# Fitting a nanobody to TusB

A proline in a surface loop is the landmark of this binding site, with three nanobody side chains gathered against its ring. It belongs to the target, the sulfurtransferase complex subunit TusB from Vibrio, which also presents a nearby helix bearing acidic side chains.

The target sequence: MLHLIKSSHALEEALLLCTASDAIVLLEEAVYAATSVHPLRSLLPKQGVYVLHADVLARGLESRLSTNIPIVDYHQLVDLTVEHSPSLTWS

The starting nanobody (VHH): QLQLVESGGGLVQAGGSMRLSCAASGSISYYFMGWHRQAPGKQRELVAAINNGWTKYDDSVKGRFTISRDNTKNTVYLQMNSLKVEDTAVYYCARLYGLRLRARYWGQGTQVTVSS

Co-folded model of the target and the binder:
């Protein structure tokens, strides 16, 4: 299952339901959780977490990202939605 | 269209080291990039992948090979240490997609030959 997370507060709720086989994409405001200083950063799974480049760029966060979270573009996001169907969106 | 050009291959003694380079004609920032290898009579296999600081290695090369990249030069590297005869292969650079790390764009390959 793919979890599309659009906000930091929704991330906490999504993590309660996330299993080891699930994948998470941080979108919009939720991309702040990919920074190394964010309070929720330590709660993210070690694997299967991605961050959308366009939302990172829009917020000027490129230099603040944790190095262990892969960065994806919109084409790669489409591939993830196909490979991890179904998806859930958390606002 | 993205072009990938590998270099740095050649002949090396077992136990030796070699560094492969992959020059990209466009930005490799924010993409999964990787190295595959194909030994004679075998299928092409993923050796290593990188995105940002995230890396993945095939078990047969962990601790011996290191993937890295320089985004300012649009170049991906594979540092290969403690080379074994079974590392002999054509090594290909690729841009990868999704969790299965599927390759869409391939380089021409560079031969690595490890002699005993």
């Amino acid at each position: 299952m793919l979890h599309l997370i659009k906000s930091s507060h929704a991330l906490e709720e999504a993590l309660l339901l996330c299993t080891a086989s699930d994948a998470i994409v941080l979108l919009e405001e939720a991309v702040y959780a990919a920074t190394s200083v964010h309070p929720l950063r330590s709660l993210l799974p070690k694997q299967g977490v991605y961050v959308l480049h366009a939302d990172v760029l829009a917020r000027g966060l490129e230099s603040r990202l944790s190095t262990n979270i892969p960065i994806v573009d919109y084409h790669q996001l489409v591939d993830l939605t196909v490979e991890h169907s179904p998806s859930l969106t958390w606002s | 269209q993205l072009q990938l050009v590998e270099s740095g291959g050649g002949l090396v003694q077992a136990g030796g080291s070699m560094r492969l380079s992959c020059a990209a004609s466009g930005s490799i920032s924010y993409y999964f990039m990787g190295w595959h290898r194909q030994a004679p009579g075998k299928q092409r296999e993923l050796v290593a992948a990188i995105n940002n600081g995230w890396t993945k290695y095939d078990d047969s090369v962990k601790g011996r090979f290191t993937i890295s990249r320089d985004n300012t030069k649009n170049t991906v590297y594979l540092q290969m240490n403690s080379l074994k005869v079974e590392d002999t292969a054509v090594y290909y650079c690729a841009r990868l997609y999704g969790l299965r790390l599927r390759a869409r764009y391939w380089g021409q390959g560079t031969q690595v030959t490890v002699s005993s």

All structures and changes in binding here are computed, not measured. Numbering runs sequentially along each chain and follows no antibody scheme.

The binder's F32, N51 and W54 surround that proline, target P70. Among the three binding loops, CDR2 follows the target backbone from T67 to I71, CDR1 reaches target H53, D73 and Q76, and CDR3 meets the helix around target E83. Each variant adds one mutation to the working design, the best so far, and is compared with it.

## The proline loop and its neighbors

The W54L variant is predicted to bind more weakly than the starting design. The tryptophan rests on target P70 while its backbone hydrogen-bonds to that of target T67. With leucine, no reliable pose emerges, so the cause is uncertain.

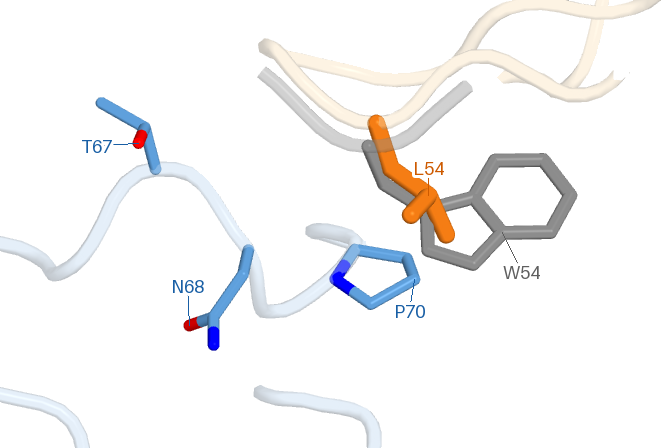
W54L beside target T67, N68 and P70, with the old side chain gray, the new one orange and target residues blue. Each close-up shows one of several predicted models, with close polar atoms joined by dashes; a bond that most other predictions lack is treated as absent in the text.

Next is Y31P, and the computed verdict is a loss. The tyrosine hydrogen-bonds to target D73 and lies against target Q76. Proline lacks the hydroxyl and restricts the backbone; either could matter, but the variant cannot be placed with confidence.

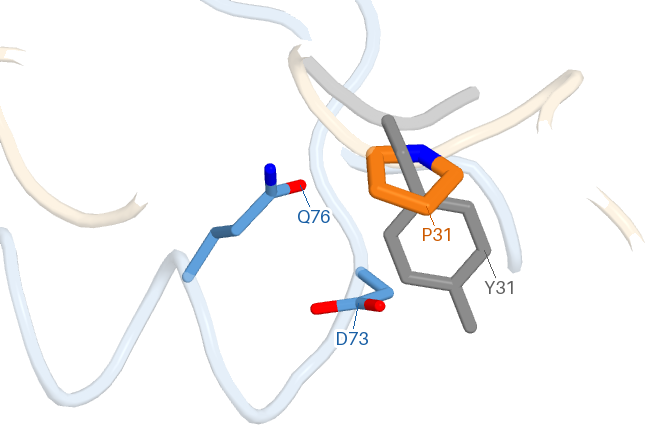
Y31P beside target D73 and Q76.

## CDR3 and the acidic helix

L99S is predicted to be strongly affinity-enhancing. Leucine nestles against target Y50, L80 and H84, with a backbone hydrogen bond to E83. Serine keeps that bond and trades the packing for hydrogen bonds to target E83 and H84, suggesting that this spot prefers a small polar group. Elsewhere, binder Y30 gains contact with target D73, and binder R104 forms a salt bridge with target D79. L99S joins the working design.

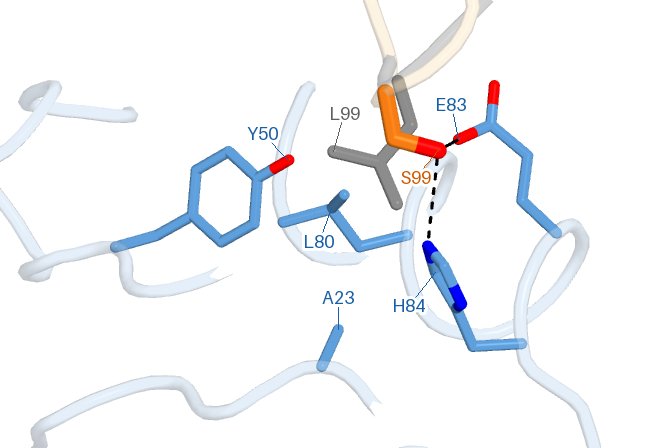
L99S among target A23, Y50, L80, E83 and H84.

Introducing Y97F lowers the predicted affinity. Tyrosine leans on target D79, whereas phenylalanine only grazes D79 and E83. Binder R102 gains a salt bridge to target E83, but binder Y31 loses its packing against target Q76. A ring stripped of its hydroxyl may be a poorer neighbor for these acids.

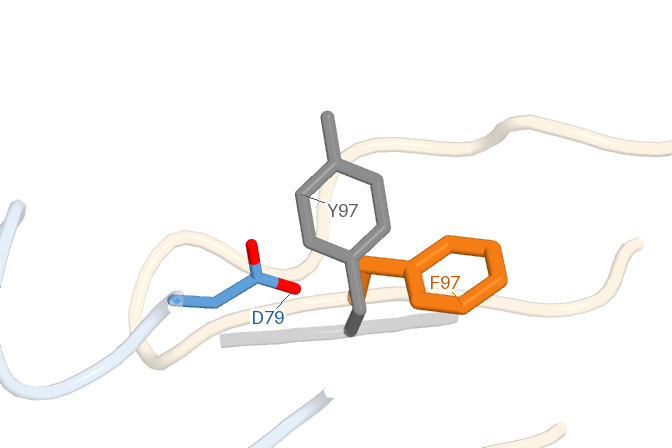
Y97F beside target D79.

The R100Y variant is expected to bind about as well as the working design. Arginine scarcely reaches target E83, while tyrosine settles against it and binder R102 gains a salt bridge to it. The extra contacts bring no clear benefit, so R100 stays.

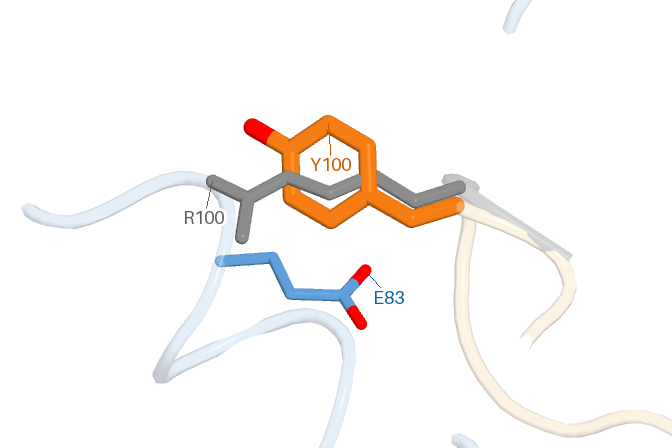
R100Y beside target E83.

## CDR2 against the target backbone

For N51D, the computed verdict is a large loss. Asparagine touches target P70 and hydrogen-bonds to the backbone of target I71. Aspartate has nearly the same shape, but it is negatively charged and its side chain cannot donate a hydrogen bond. That may be the problem, though there is no dependable pose to check.

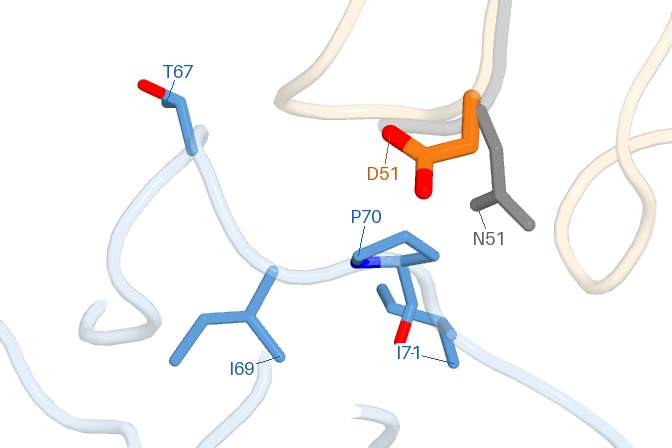
N51D laid onto the earlier design's pose, with target T67, I69, P70 and I71.

N51F is predicted to be sharply affinity-lowering, and its pose is also unresolved. Phenylalanine adds bulk and cannot reproduce the amide's hydrogen bonding. Together, the two substitutions suggest that the backbone of target I71 needs a compact donor beside it.

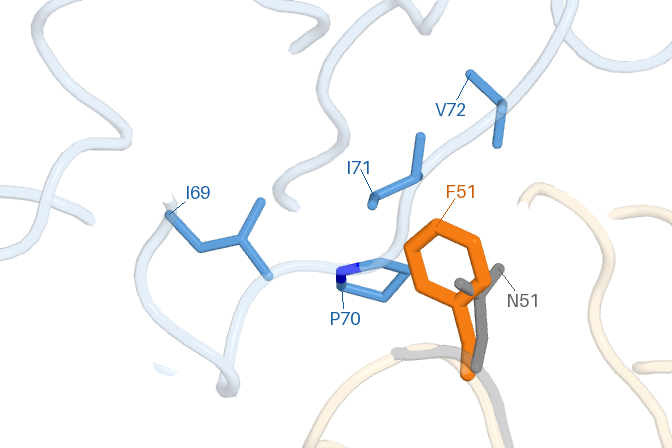
N51F laid onto the earlier design's pose, with target I69, P70, I71 and V72.

## CDR3 and CDR1 along the helices

Introducing Y97S raises the predicted affinity. Where tyrosine rests against target D79, serine hydrogen-bonds to it. Since phenylalanine fares worse than tyrosine and serine better, a well-placed hydroxyl appears more useful here than a ring. The working design now carries Y97S and L99S.

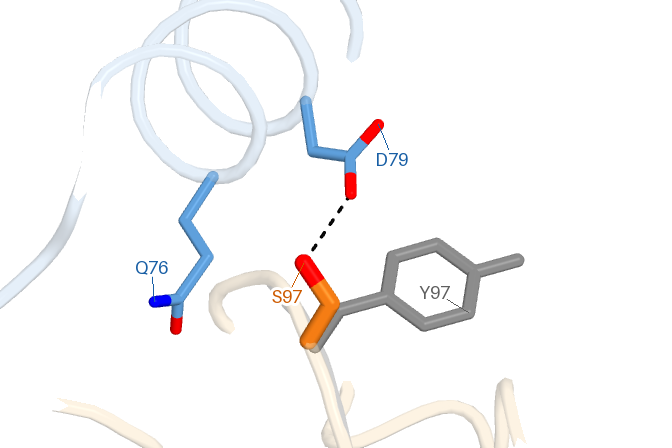
Y97S beside target Q76 and D79.

The Y30R variant is modelled as a far weaker binder than this working design. Tyrosine spreads across target H53, I71 and D73. Arginine retains only the H53 contact and the backbone hydrogen bond to target Q76, while binder Y31 loses its packing against target D73 and Q76. The ring may therefore help seat its neighbor too.

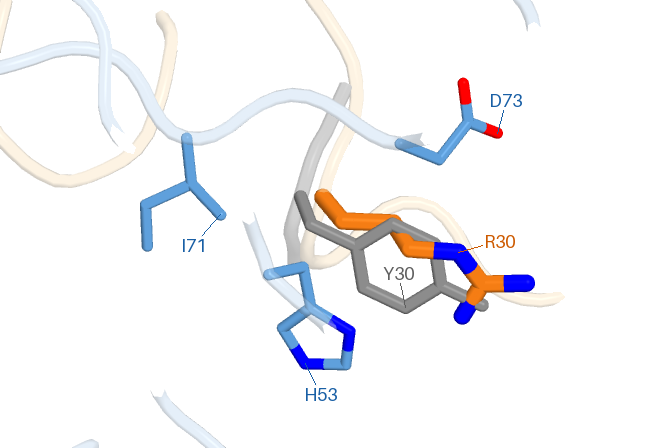
Y30R beside target H53, I71 and D73.

For the reversion S99L, the computed verdict is a large loss. It removes the hydroxyl from a residue that hydrogen-bonds to target E83 and H84, and leaves no trustworthy pose. The preference for serine thus holds with S97 in place.

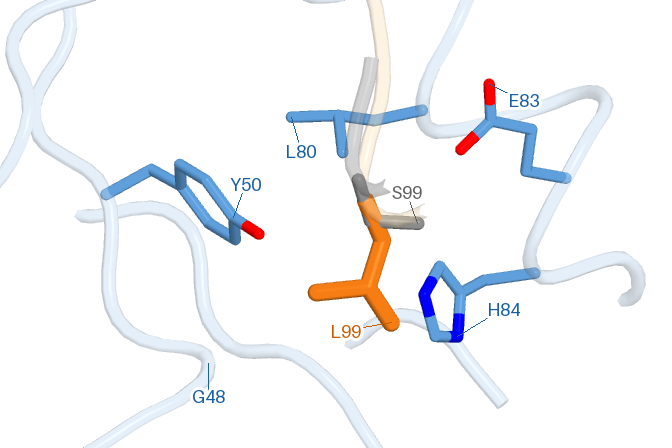
S99L among target G48, Y50, L80, E83 and H84.

R100S is predicted to be strongly affinity-lowering. In the current working design, arginine lies against target E83. Serine keeps that contact and adds hydrogen bonds, so the local contacts do not explain the result. The cost may lie farther away: binder Y30 loses its backbone bond to target Q76, binder Y31 its packing with Q76, and binder N51 its packing with target I71. Given that tyrosine is tolerated, a large residue here may help maintain the overall fit.

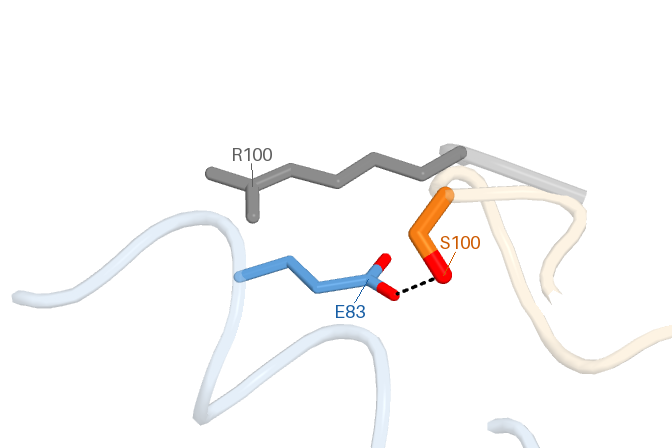
R100S beside target E83.

## The aromatic contacts of CDR1 and CDR2

Introducing F32W greatly lowers the predicted affinity. Phenylalanine fits against target Y50 and P70, while the tryptophan variant finds no convincing placement. Its larger double ring may be too much for the space.

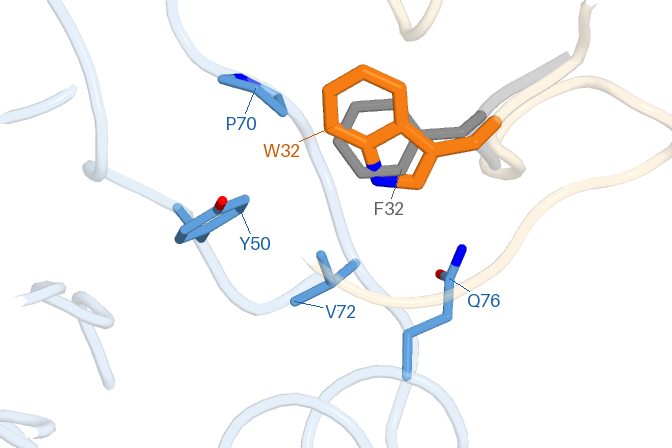
F32W among target Y50, P70, V72 and Q76.

The Y31S variant is expected to bind more weakly than the working design. Tyrosine hydrogen-bonds to target D73 and presses against D73 and Q76; serine merely brushes target I71 and Q76. Binder Y30 also loses its D73 contact and its backbone bond to Q76. A hydroxyl seems insufficient without the ring's reach.

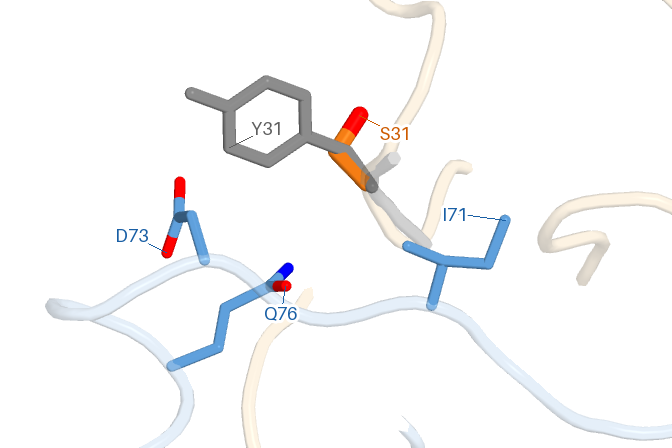
Y31S beside target I71, D73 and Q76.

W54L returns, now alongside both CDR3 serines, and the computed verdict is a loss. Leucine preserves the backbone bond to target T67 and the contact with target P70, although binder Y31 no longer packs against target Q76. Tryptophan's broad face may cover the proline better, which would fit both tests of this mutation.

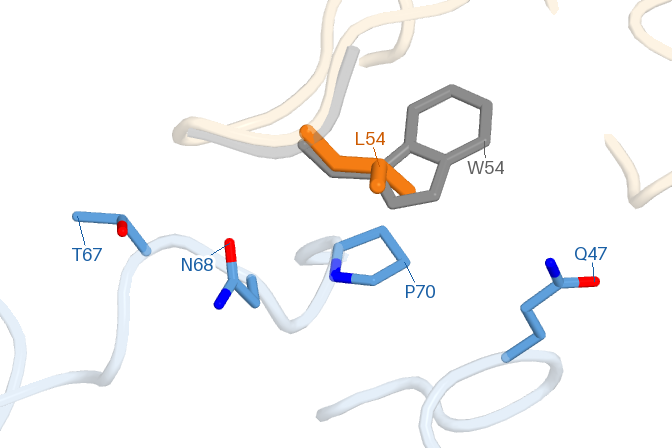
W54L among target Q47, T67, N68 and P70.

## Between the helix and the proline

G98I is predicted to be severely affinity-lowering. Glycine makes only glancing contact with target D79, L80 and E83, and isoleucine yields no reliable pose. A branched side chain could crowd the helix or prevent a bend that CDR3 needs.

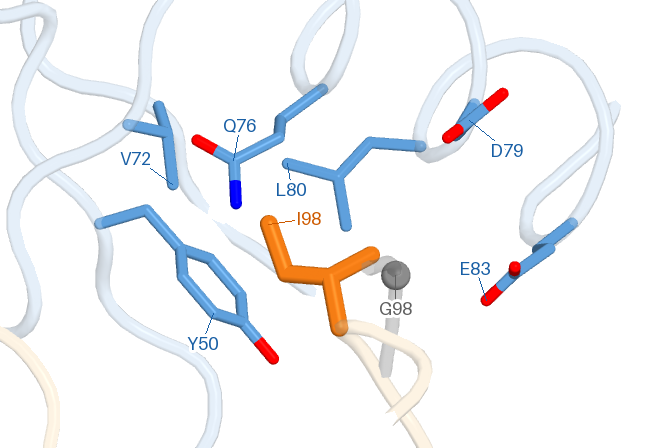
G98I among target Y50, V72, Q76, D79, L80 and E83.

Introducing N51D, this time with S97 present, steeply lowers the predicted affinity. Asparagine here touches target P70 and I71 and bonds to the I71 backbone. The aspartate variant again cannot be placed confidently, consistent with a need for a neutral donor.

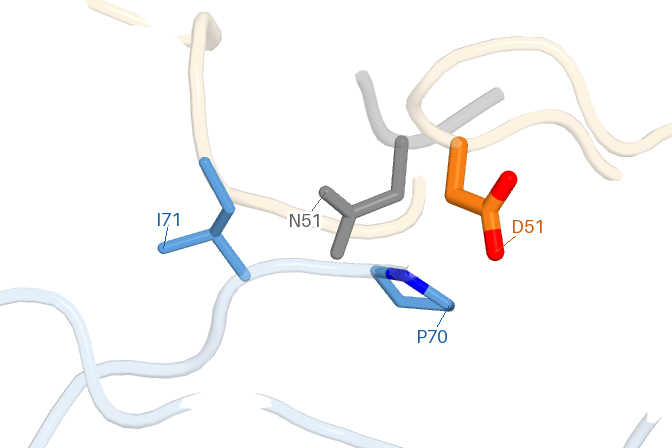
N51D beside target P70 and I71.

The Y31L variant is modelled as a much weaker binder than the working design. Leucine loses the hydrogen bond to target D73 and hardly meets D73 or Q76. Binder W54 gains contact with target N68, but binder Y30 and N51 lose packing with target D73 and I71 respectively, and binder N52 loses its bond to the backbone of target S66. Hydrophobic bulk alone appears a poor substitute for tyrosine.

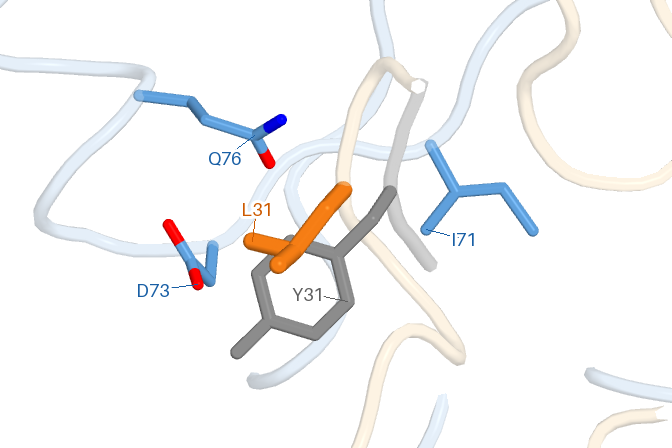
Y31L beside target I71, D73 and Q76.

## What TusB wants from a binder

The best design carries Y97S and L99S. It is predicted to bind far better than the start, with moderate confidence in the modelled interface.

Its sequence: QLQLVESGGGLVQAGGSMRLSCAASGSISYYFMGWHRQAPGKQRELVAAINNGWTKYDDSVKGRFTISRDNTKNTVYLQMNSLKVEDTAVYYCARLSGSRLRARYWGQGTQVTVSS

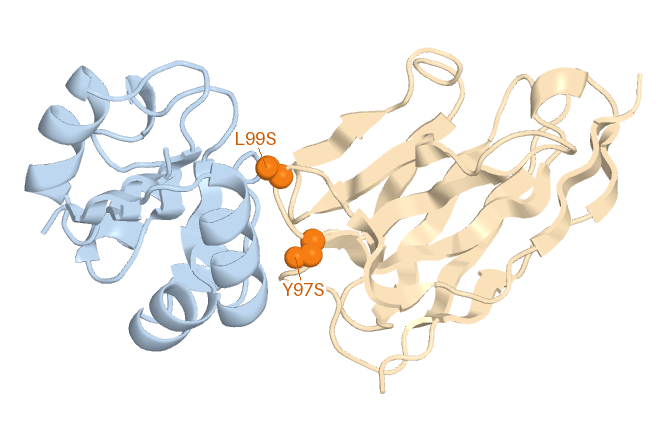
The final complex, with the target pale blue, the binder pale orange and the Y97S and L99S side chains as orange spheres.

Along the acidic helix, the predictions favor small hydrogen-bonding side chains: binder S97 for target D79, and binder S99 for target E83 and H84, supported by the salt bridge from binder R104 to D79. They also favor glycine between the serines and a large residue, arginine or tyrosine, at binder position 100.

Around target P70, they favor keeping the binder's F32 and W54 rings and the neutral amide of N51, with CDR2 hydrogen-bonded along the target backbone. Near target D73 and Q76, they favor tyrosines at binder positions 30 and 31.

The changes to avoid in the binder, on these predictions, are hydrophobic bulk at 97 to 99, serine at 100, an acid or a ring at 51, a larger ring at 32, and the loss of the aromatic side chain at 30, 31 or 54.